Engineer: The target is the 14 kDa subunit of replication protein A from psyllids, possibly just one domain of it. What is the site like?

Analyst: It combines a helix near the C-terminus, the loops on either side, an N-terminal stretch and some strand residues. All structures and binding changes here are computed predictions, unconfirmed by measurement.

Engineer: The target sequence is: MPAEIKEGISMRYSVNGSMLIKYMDQPITMIGMFIRASPDGRSFSIQAPDDQVVNCTLADVLTEPLSGYMMVVGKSRGKHGIECDDYIQLPSDKFDLGTYNQAVTIIDSIPNPWR

The starting minibinder, our first parent, is: SLEELIKDRAKQFKEYVKEFEKNGGKEISEGELLNYVKLVAIYAAMKDKDKVKEYIKLARKFYKHKENYKKKEKKFEKLLE

Folding the sequences together gives this model.
């Protein structure tokens, strides 16, 4: 079981797709490339930094079109799933997901509480 | 906007690094340490070498006490190459 977070410190993990199972039910952030929205607008998929396709479910229907690179803030729902609480469009159509994947992998490999 | 959020987080991180140094490397929260690492990842992906070097330099003062992070610091710098 993951270590208990102490004294009100909010831990939010920056993850790629393969890390989702490790952080099941934990608050996470993922940056990825928008692929498509569902026809009912209640979910969308992104390409994760490690190229996995991840489905992001929404509490409210999308009110605007999505495109390009975006940051998804939510809770991991296991393999390939995020319960999306919020999302932020990146301001540029240039973002090196491969470099970002290497960076979040390095972060995840640091064995200390400030992750 | 995301750029404004990033800039605000970077300012907060610089302020926490200064306070950390003033307290002799004590009493810094775990959440504030995480901010710099997330910023390094984002700026590396944007290929902003100046910002990556800036935040790595600021964070080194914490990390003289964190041997596992020192071993990973070079990997972050190599992402810029």
């Amino acid at each position: 079981m993951p270590a208990e977070i102490k004294e009100g410190i909010s831990m939010r993990y920056s993850v790629n797709g393969s890390m989702l199972i490790k952080y099941m039910d934990q608050p996470i952030t993922m940056i990825g490339m928008f692929i498509r929205a569902s026809p009912d607008g209640r979910s969308f998929s992104i390409q994760a930094p490690d190229d996995q396709v991840v489905n992001c479910t929404l509490a409210d229907v999308l009110t605007e079109p999505l495109s390009g690179y975006m940051m998804v803030v939510g809770k991991s729902r296991g393999k390939h799933g995020i319960e999306c609480d919020d999302y932020i469009q990146l301001p540029s159509d240039k973002f090196d997901l491969g470099t970002y994947n290497q960076a979040v992998t390095i972060i995840d490999s640091i064995p200390n509480p400030w992750r | 906007s995301l750029e404004e959020l990033i800039k605000d987080r970077a300012k907060q991180f610089k302020e926490y690094v200064k306070e950390f140094e003033k307290n002799g490397g004590k009493e810094i929260s775990e959440g504030e340490l995480l901010n710099y690492v997330k910023l390094v990842a984002i700026y590396a992906a944007m290929k902003d070498k100046d910002k990556v070097k800036e935040y790595i330099k600021l964070a080194r003062k914490f990390y003289k006490h964190k041997e596992n992070y020192k071993k990973k610091e070079k990997k972050f710098e190599k992402l810029l190459e």

The first round puts arginine in place of Ala41, which rests against target Tyr100 from binder helix 2. What happens?

Analyst: The predicted effect is negative. No reliable binding arrangement emerges, possibly because a long, charged side chain cannot fit where a methyl group sits.

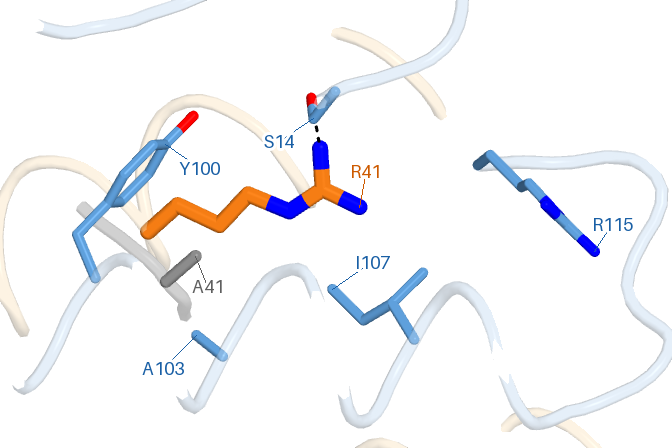
Arginine in place of Ala41 near target Tyr100, Ala103 and Ile107, with the old side chain gray, the new one orange and target residues blue. Each close-up shows one of several predicted models, with close polar atoms joined by dashes; some don't hold up in repeat predictions, and the text doesn't count them.

Engineer: And serine in place of Ala41, at that same Tyr100 contact?

Analyst: It is inferior by the score, and its placement is uncertain. Serine is barely larger, so the cost may lie in burying a polar hydroxyl.

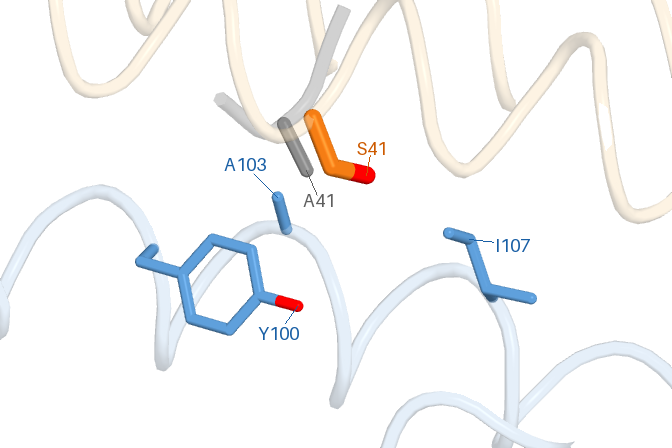
Serine in place of Ala41, with target Tyr100, Ala103 and Ile107.

Engineer: What about methionine in place of Ala41, facing target Tyr100?

Analyst: That design is predicted to bind more weakly, with no trustworthy pose. Methionine is nonpolar, which suggests that bulk is a problem in itself.

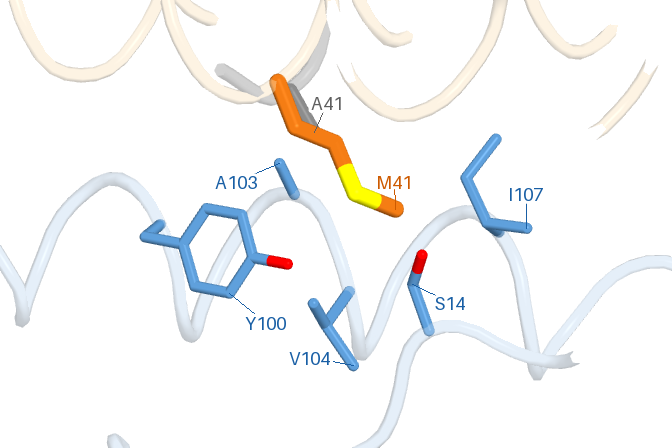
Methionine in place of Ala41, with target Tyr100, Ala103, Val104 and Ile107.

Engineer: Next come serine in place of Ala44, which grazes target Thr99 from helix 2, and glutamine in place of Tyr63, a loop residue lying against target Trp114.

Analyst: The pair is less likely to bind, by the model, and the complex is poorly defined. Losing an aromatic partner for the tryptophan could matter, but the substitutions cannot be judged separately.

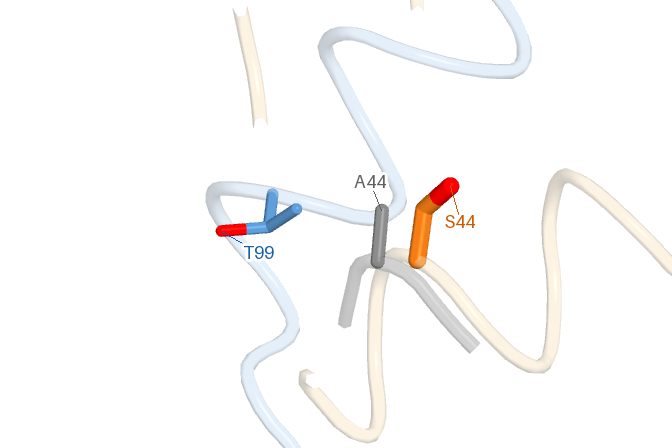
Serine in place of Ala44, with target Thr99.

Engineer: In helix 4, take histidine in place of Lys72 and valine in place of Phe76. The lysine touches target Ile110, and the phenylalanine covers Ala103, Ile106 and Ile107.

Analyst: Together they are inferior by the score and give no dependable pose. Valine may leave that hydrophobic patch underfilled, though the histidine could also be responsible.

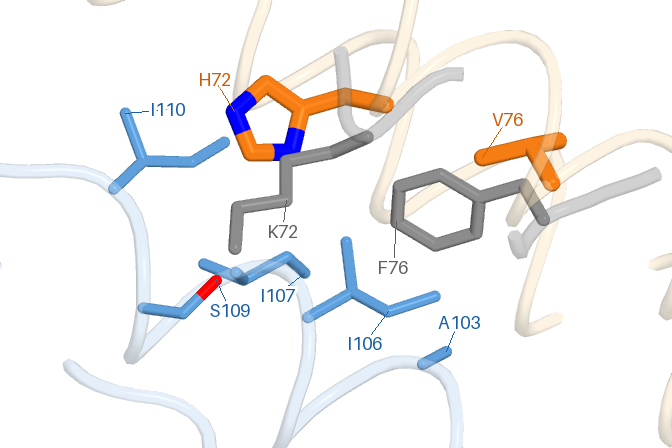
Histidine in place of Lys72 and valine in place of Phe76, with target Ala103, Ile106, Ile107 and Ile110.

Engineer: How does valine in place of Ala41 fare against target Tyr100?

Analyst: Weaker binding is predicted, again without a convincing pose. Considering all the variants here, the space seems to suit something both tiny and nonpolar. Alanine also favors a helix more than branched valine does.

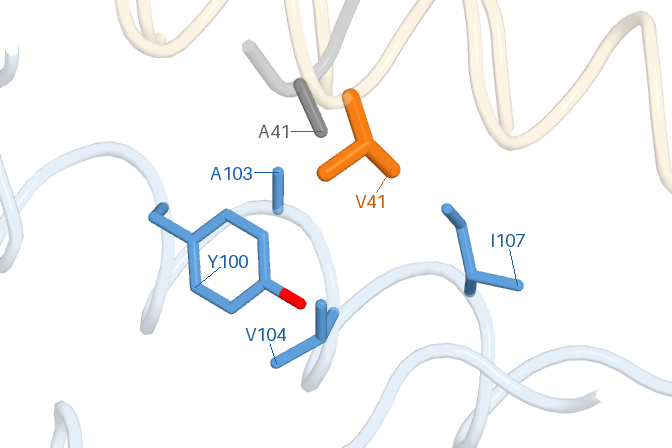
Valine in place of Ala41, with target Tyr100, Ala103, Val104 and Ile107.

Engineer: Now arginine in place of Met46, which meets target Phe95 from helix 2, and arginine in place of Lys66, which meets target Trp114 from helix 4.

Analyst: The predicted effect is negative, and the docking is unresolved. A charge beside the phenylalanine may be unwelcome, but neither substitution is isolated.

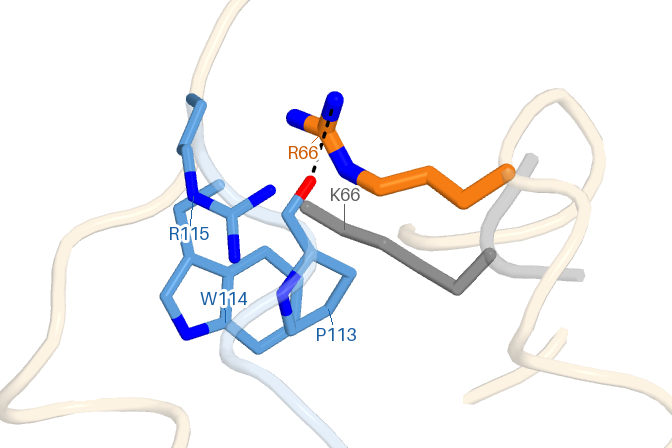
Arginine in place of Lys66, with target Pro113, Trp114 and Arg115.

Engineer: What about leucine in place of Lys72, next to target Ile110?

Analyst: This is predicted to bind far more tightly and becomes the parent. Leucine keeps Ile110 and reaches target Pro113, which also gains contact with binder Leu33 and a backbone hydrogen bond with binder Tyr69. Some packing elsewhere goes, including binder Leu34 against target Trp114. A nonpolar side chain probably suits this isoleucine and proline surface better than a charged one.

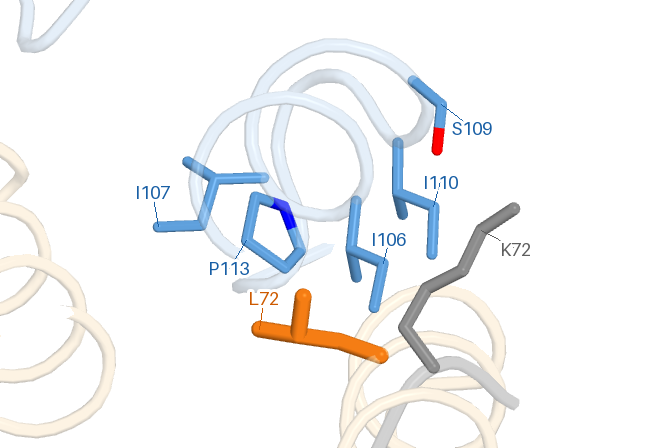
Leucine in place of Lys72, with target Ile106, Ile110 and Pro113.

Engineer: Then lysine in place of Val37, in helix 2, where the valine touches target Ile107?

Analyst: It is superior by the score and is carried forward. The binder shifts, and lysine lies against both Ile107 and Trp114. Binder Glu30 trades its Trp114 contact for a salt bridge with target Arg115. Lysine's flexible hydrocarbon stem may supply packing while its charged tip reaches water, though the shift complicates that reading.

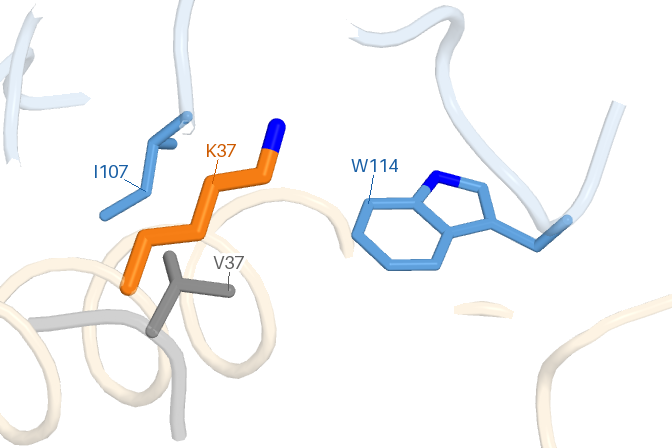
Lysine in place of Val37, with target Ile107 and Trp114.

Engineer: Helix 4 gets lysine in place of Leu80, which only brushes target Thr99.

Analyst: By the model, binding becomes less likely. The lysine finds no lasting partner, and binder Lys47 stops packing against Thr99. Leucine may help support this edge of the interface indirectly.

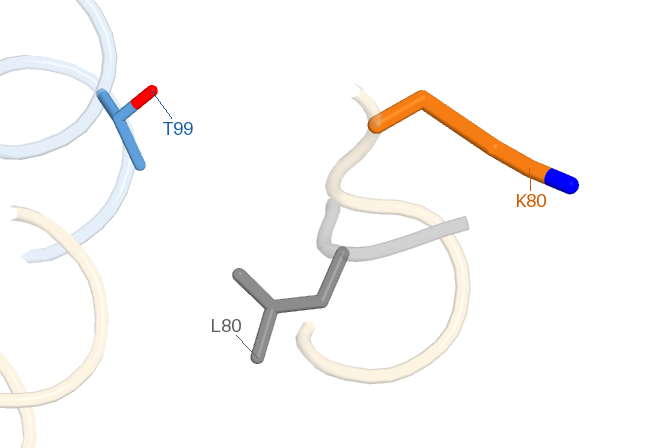
Lysine in place of Leu80, with target Thr99.

Engineer: In helix 2, consider glutamate in place of Gly31, which skims target Ile9, Ser10 and Met11, with valine in place of Met46, which contacts target Phe95.

Analyst: The predicted effect is positive, so both enter the parent. Glutamate settles against that N-terminal stretch, while valine only grazes Lys94 and Phe95. Binder Leu2 picks up Phe95, and binder Glu27 gains packing and a hydrogen bond with Trp114, although the Arg115 salt bridge goes. Filling the space beside the glycine and steadying the helix could explain the gain, but the credit cannot be divided.

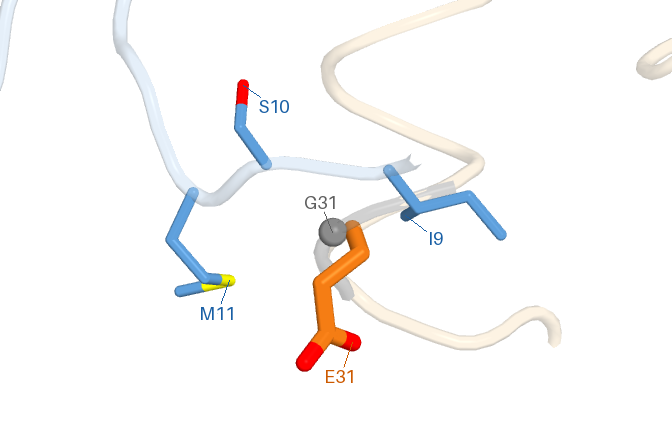
Glutamate in place of Gly31, with target Ile9, Ser10 and Met11.

Engineer: What of valine in place of Glu30? That helix 2 glutamate touches target Met11 and hydrogen-bonds to Tyr13.

Analyst: Predicted binding is essentially unchanged, and the parent stays. Valine touches Met11 and Trp114, while the Tyr13 bond and binder Glu27's bond to Trp114 disappear. Added nonpolar contact may offset those losses.

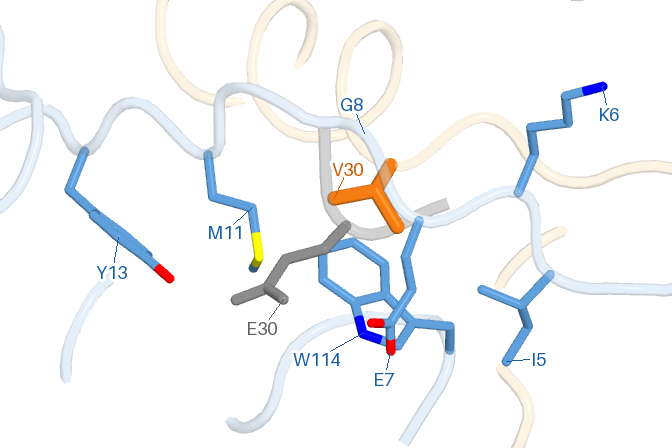
Valine in place of Glu30, with target Met11, Tyr13 and Trp114.

Engineer: And phenylalanine in place of Lys37, which now leans on target Ile107?

Analyst: It is far inferior by the score. The ring still meets Ile107, but binder Glu27 loses Trp114 altogether and binder Leu2 leaves Phe95. A rigid ring may disturb neighboring packing that a flexible chain accommodates.

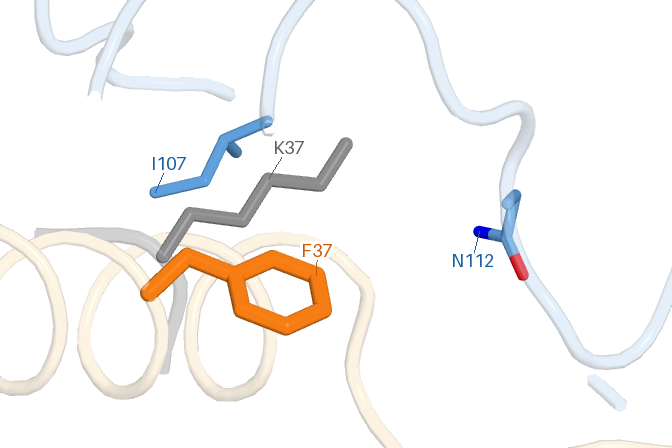
Phenylalanine in place of Lys37, with target Ile107 and Asn112.

Engineer: This round has arginine in place of Leu5, touching target Pro91 from helix 1, and methionine in place of Leu33, touching target Pro113 and Trp114 from helix 2.

Analyst: The combination is predicted to bind more weakly. Arginine contacts target Ile88 instead, and methionine keeps only Pro113. Binder Lys47 also loses its hydrogen bond to Thr99. Despite new contacts elsewhere, either leucine's packing may be missed.

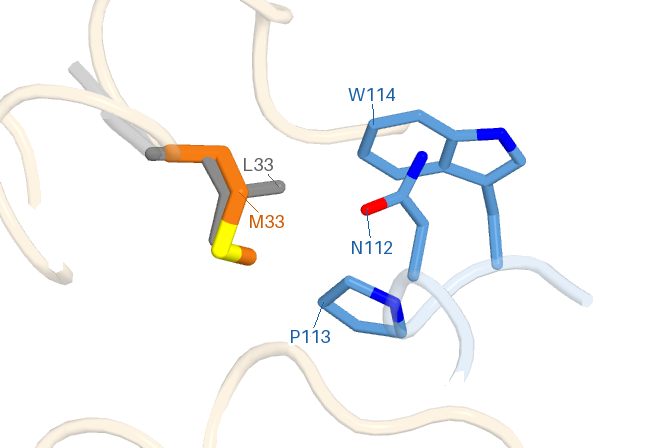
Methionine in place of Leu33, with target Asn112, Pro113 and Trp114.

Engineer: How about tyrosine in place of Leu79? From helix 4, the leucine spans target Thr99, Gln102, Ala103 and Ile106.

Analyst: The predicted effect is strongly negative. Tyrosine retains Gln102 and Ile106 but misses Thr99 and Ala103, and binder Glu27's bond to Trp114 is lost. The large, flat ring probably cannot nestle into the target helix as leucine does.

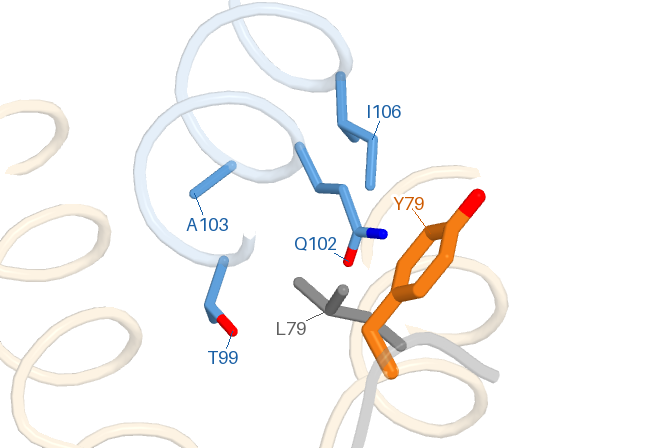
Tyrosine in place of Leu79, with target Thr99, Gln102, Ala103 and Ile106.

Engineer: Suppose we have isoleucine in place of Lys37, beside target Ile107.

Analyst: That design is much less likely to bind, by the model. Isoleucine reaches Ile107 and Trp114, but the binder moves, its Glu27 and Ile28 leave Trp114, and its His65 engages target Arg115. Lysine thus outperforms valine, phenylalanine and isoleucine here, perhaps because it is unbranched and flexible, or because its tip tolerates water.

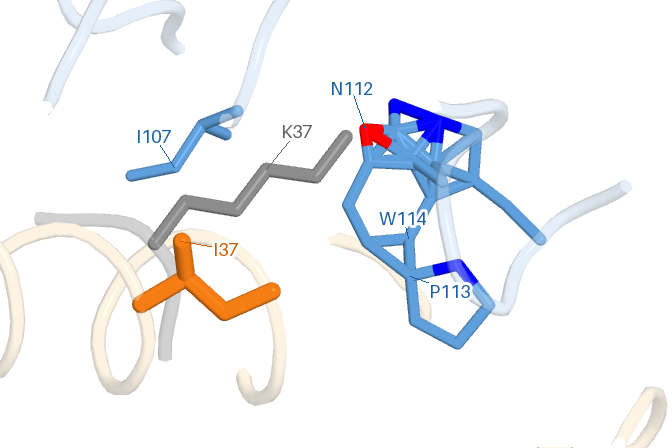
Isoleucine in place of Lys37, with target Ile107, Pro113 and Trp114.

Engineer: What about leucine in place of Glu27, the loop residue that lies against target Trp114 and hydrogen-bonds to it?

Analyst: Leucine is inferior by the score. It preserves the packing but cannot make the side-chain hydrogen bond, and binder Ile28 loses Trp114 too. The bond may help position this loop, though the Glu30 variant loses it at no net cost, so it is probably only part of the explanation.

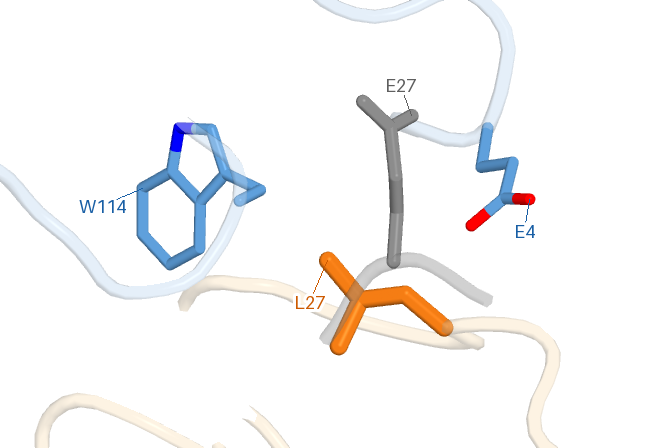
Leucine in place of Glu27, with target Glu4 and Trp114.

Engineer: And tryptophan in place of Glu27, at that same Trp114 contact?

Analyst: The prediction is for weaker binding. The pose changes, and the new ring leaves Trp114, making only glancing contact with target Pro2 and Glu4. As with leucine, a hydrophobic side chain seems a poor replacement for glutamate's polar contact.

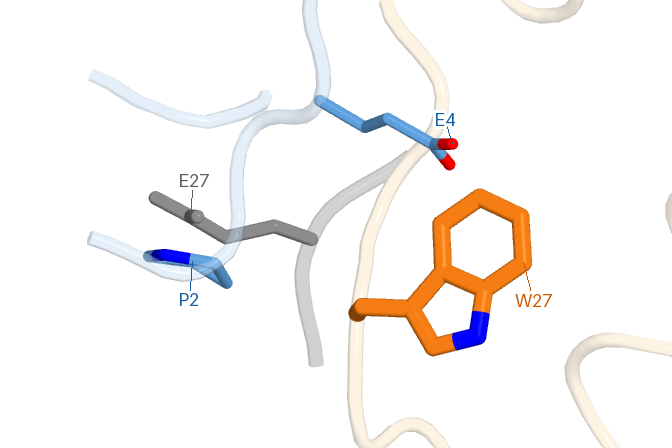
Tryptophan in place of Glu27, with target Pro2 and Glu4 and the old binder overlaid on the new pose.

Engineer: Which design is best overall?

Analyst: The one with leucine in place of Lys72, lysine in place of Val37, glutamate in place of Gly31 and valine in place of Met46. It is predicted to bind far more tightly than the start, with a confidently modelled interface.

Its sequence is: SLEELIKDRAKQFKEYVKEFEKNGGKEISEEELLNYKKLVAIYAAVKDKDKVKEYIKLARKFYKHKENYKKLEKKFEKLLE

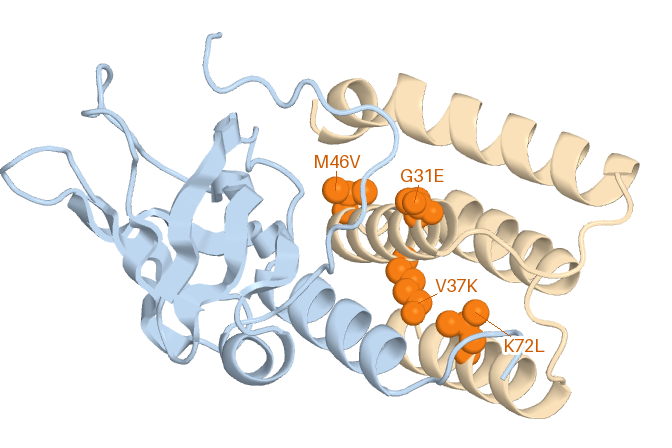
The whole final complex, with the target pale blue, the binder pale orange and side chains that differ from the start as orange spheres.

Engineer: So what does this target want from a binder?

Analyst: The predictions favor closely fitted nonpolar packing along the target helix and the loop after it: binder Ala41 against Tyr100, Leu79 across Thr99 to Ile106, and Leu72 on Ile110. Binder Phe76 covers Ala103, Ile106 and Ile107, and Leu33 meets Pro113 and Trp114, though neither is varied alone.

They also favor flexible Lys37 beside target Ile107 and polar Glu27 at Trp114. Binder Glu31 lies along target Ile9 to Met11, with its benefit seen only alongside Val46. At target Asp96, binder Ala45 supplies a backbone hydrogen bond and Lys47 a salt bridge, both untested. Binder position 30 accepts glutamate or valine.

The predictions argue against bulk or polarity at binder position 41, branched or aromatic hydrophobes at 37, tyrosine at 79, lysine at 72 or 80, and hydrophobic replacements at 27.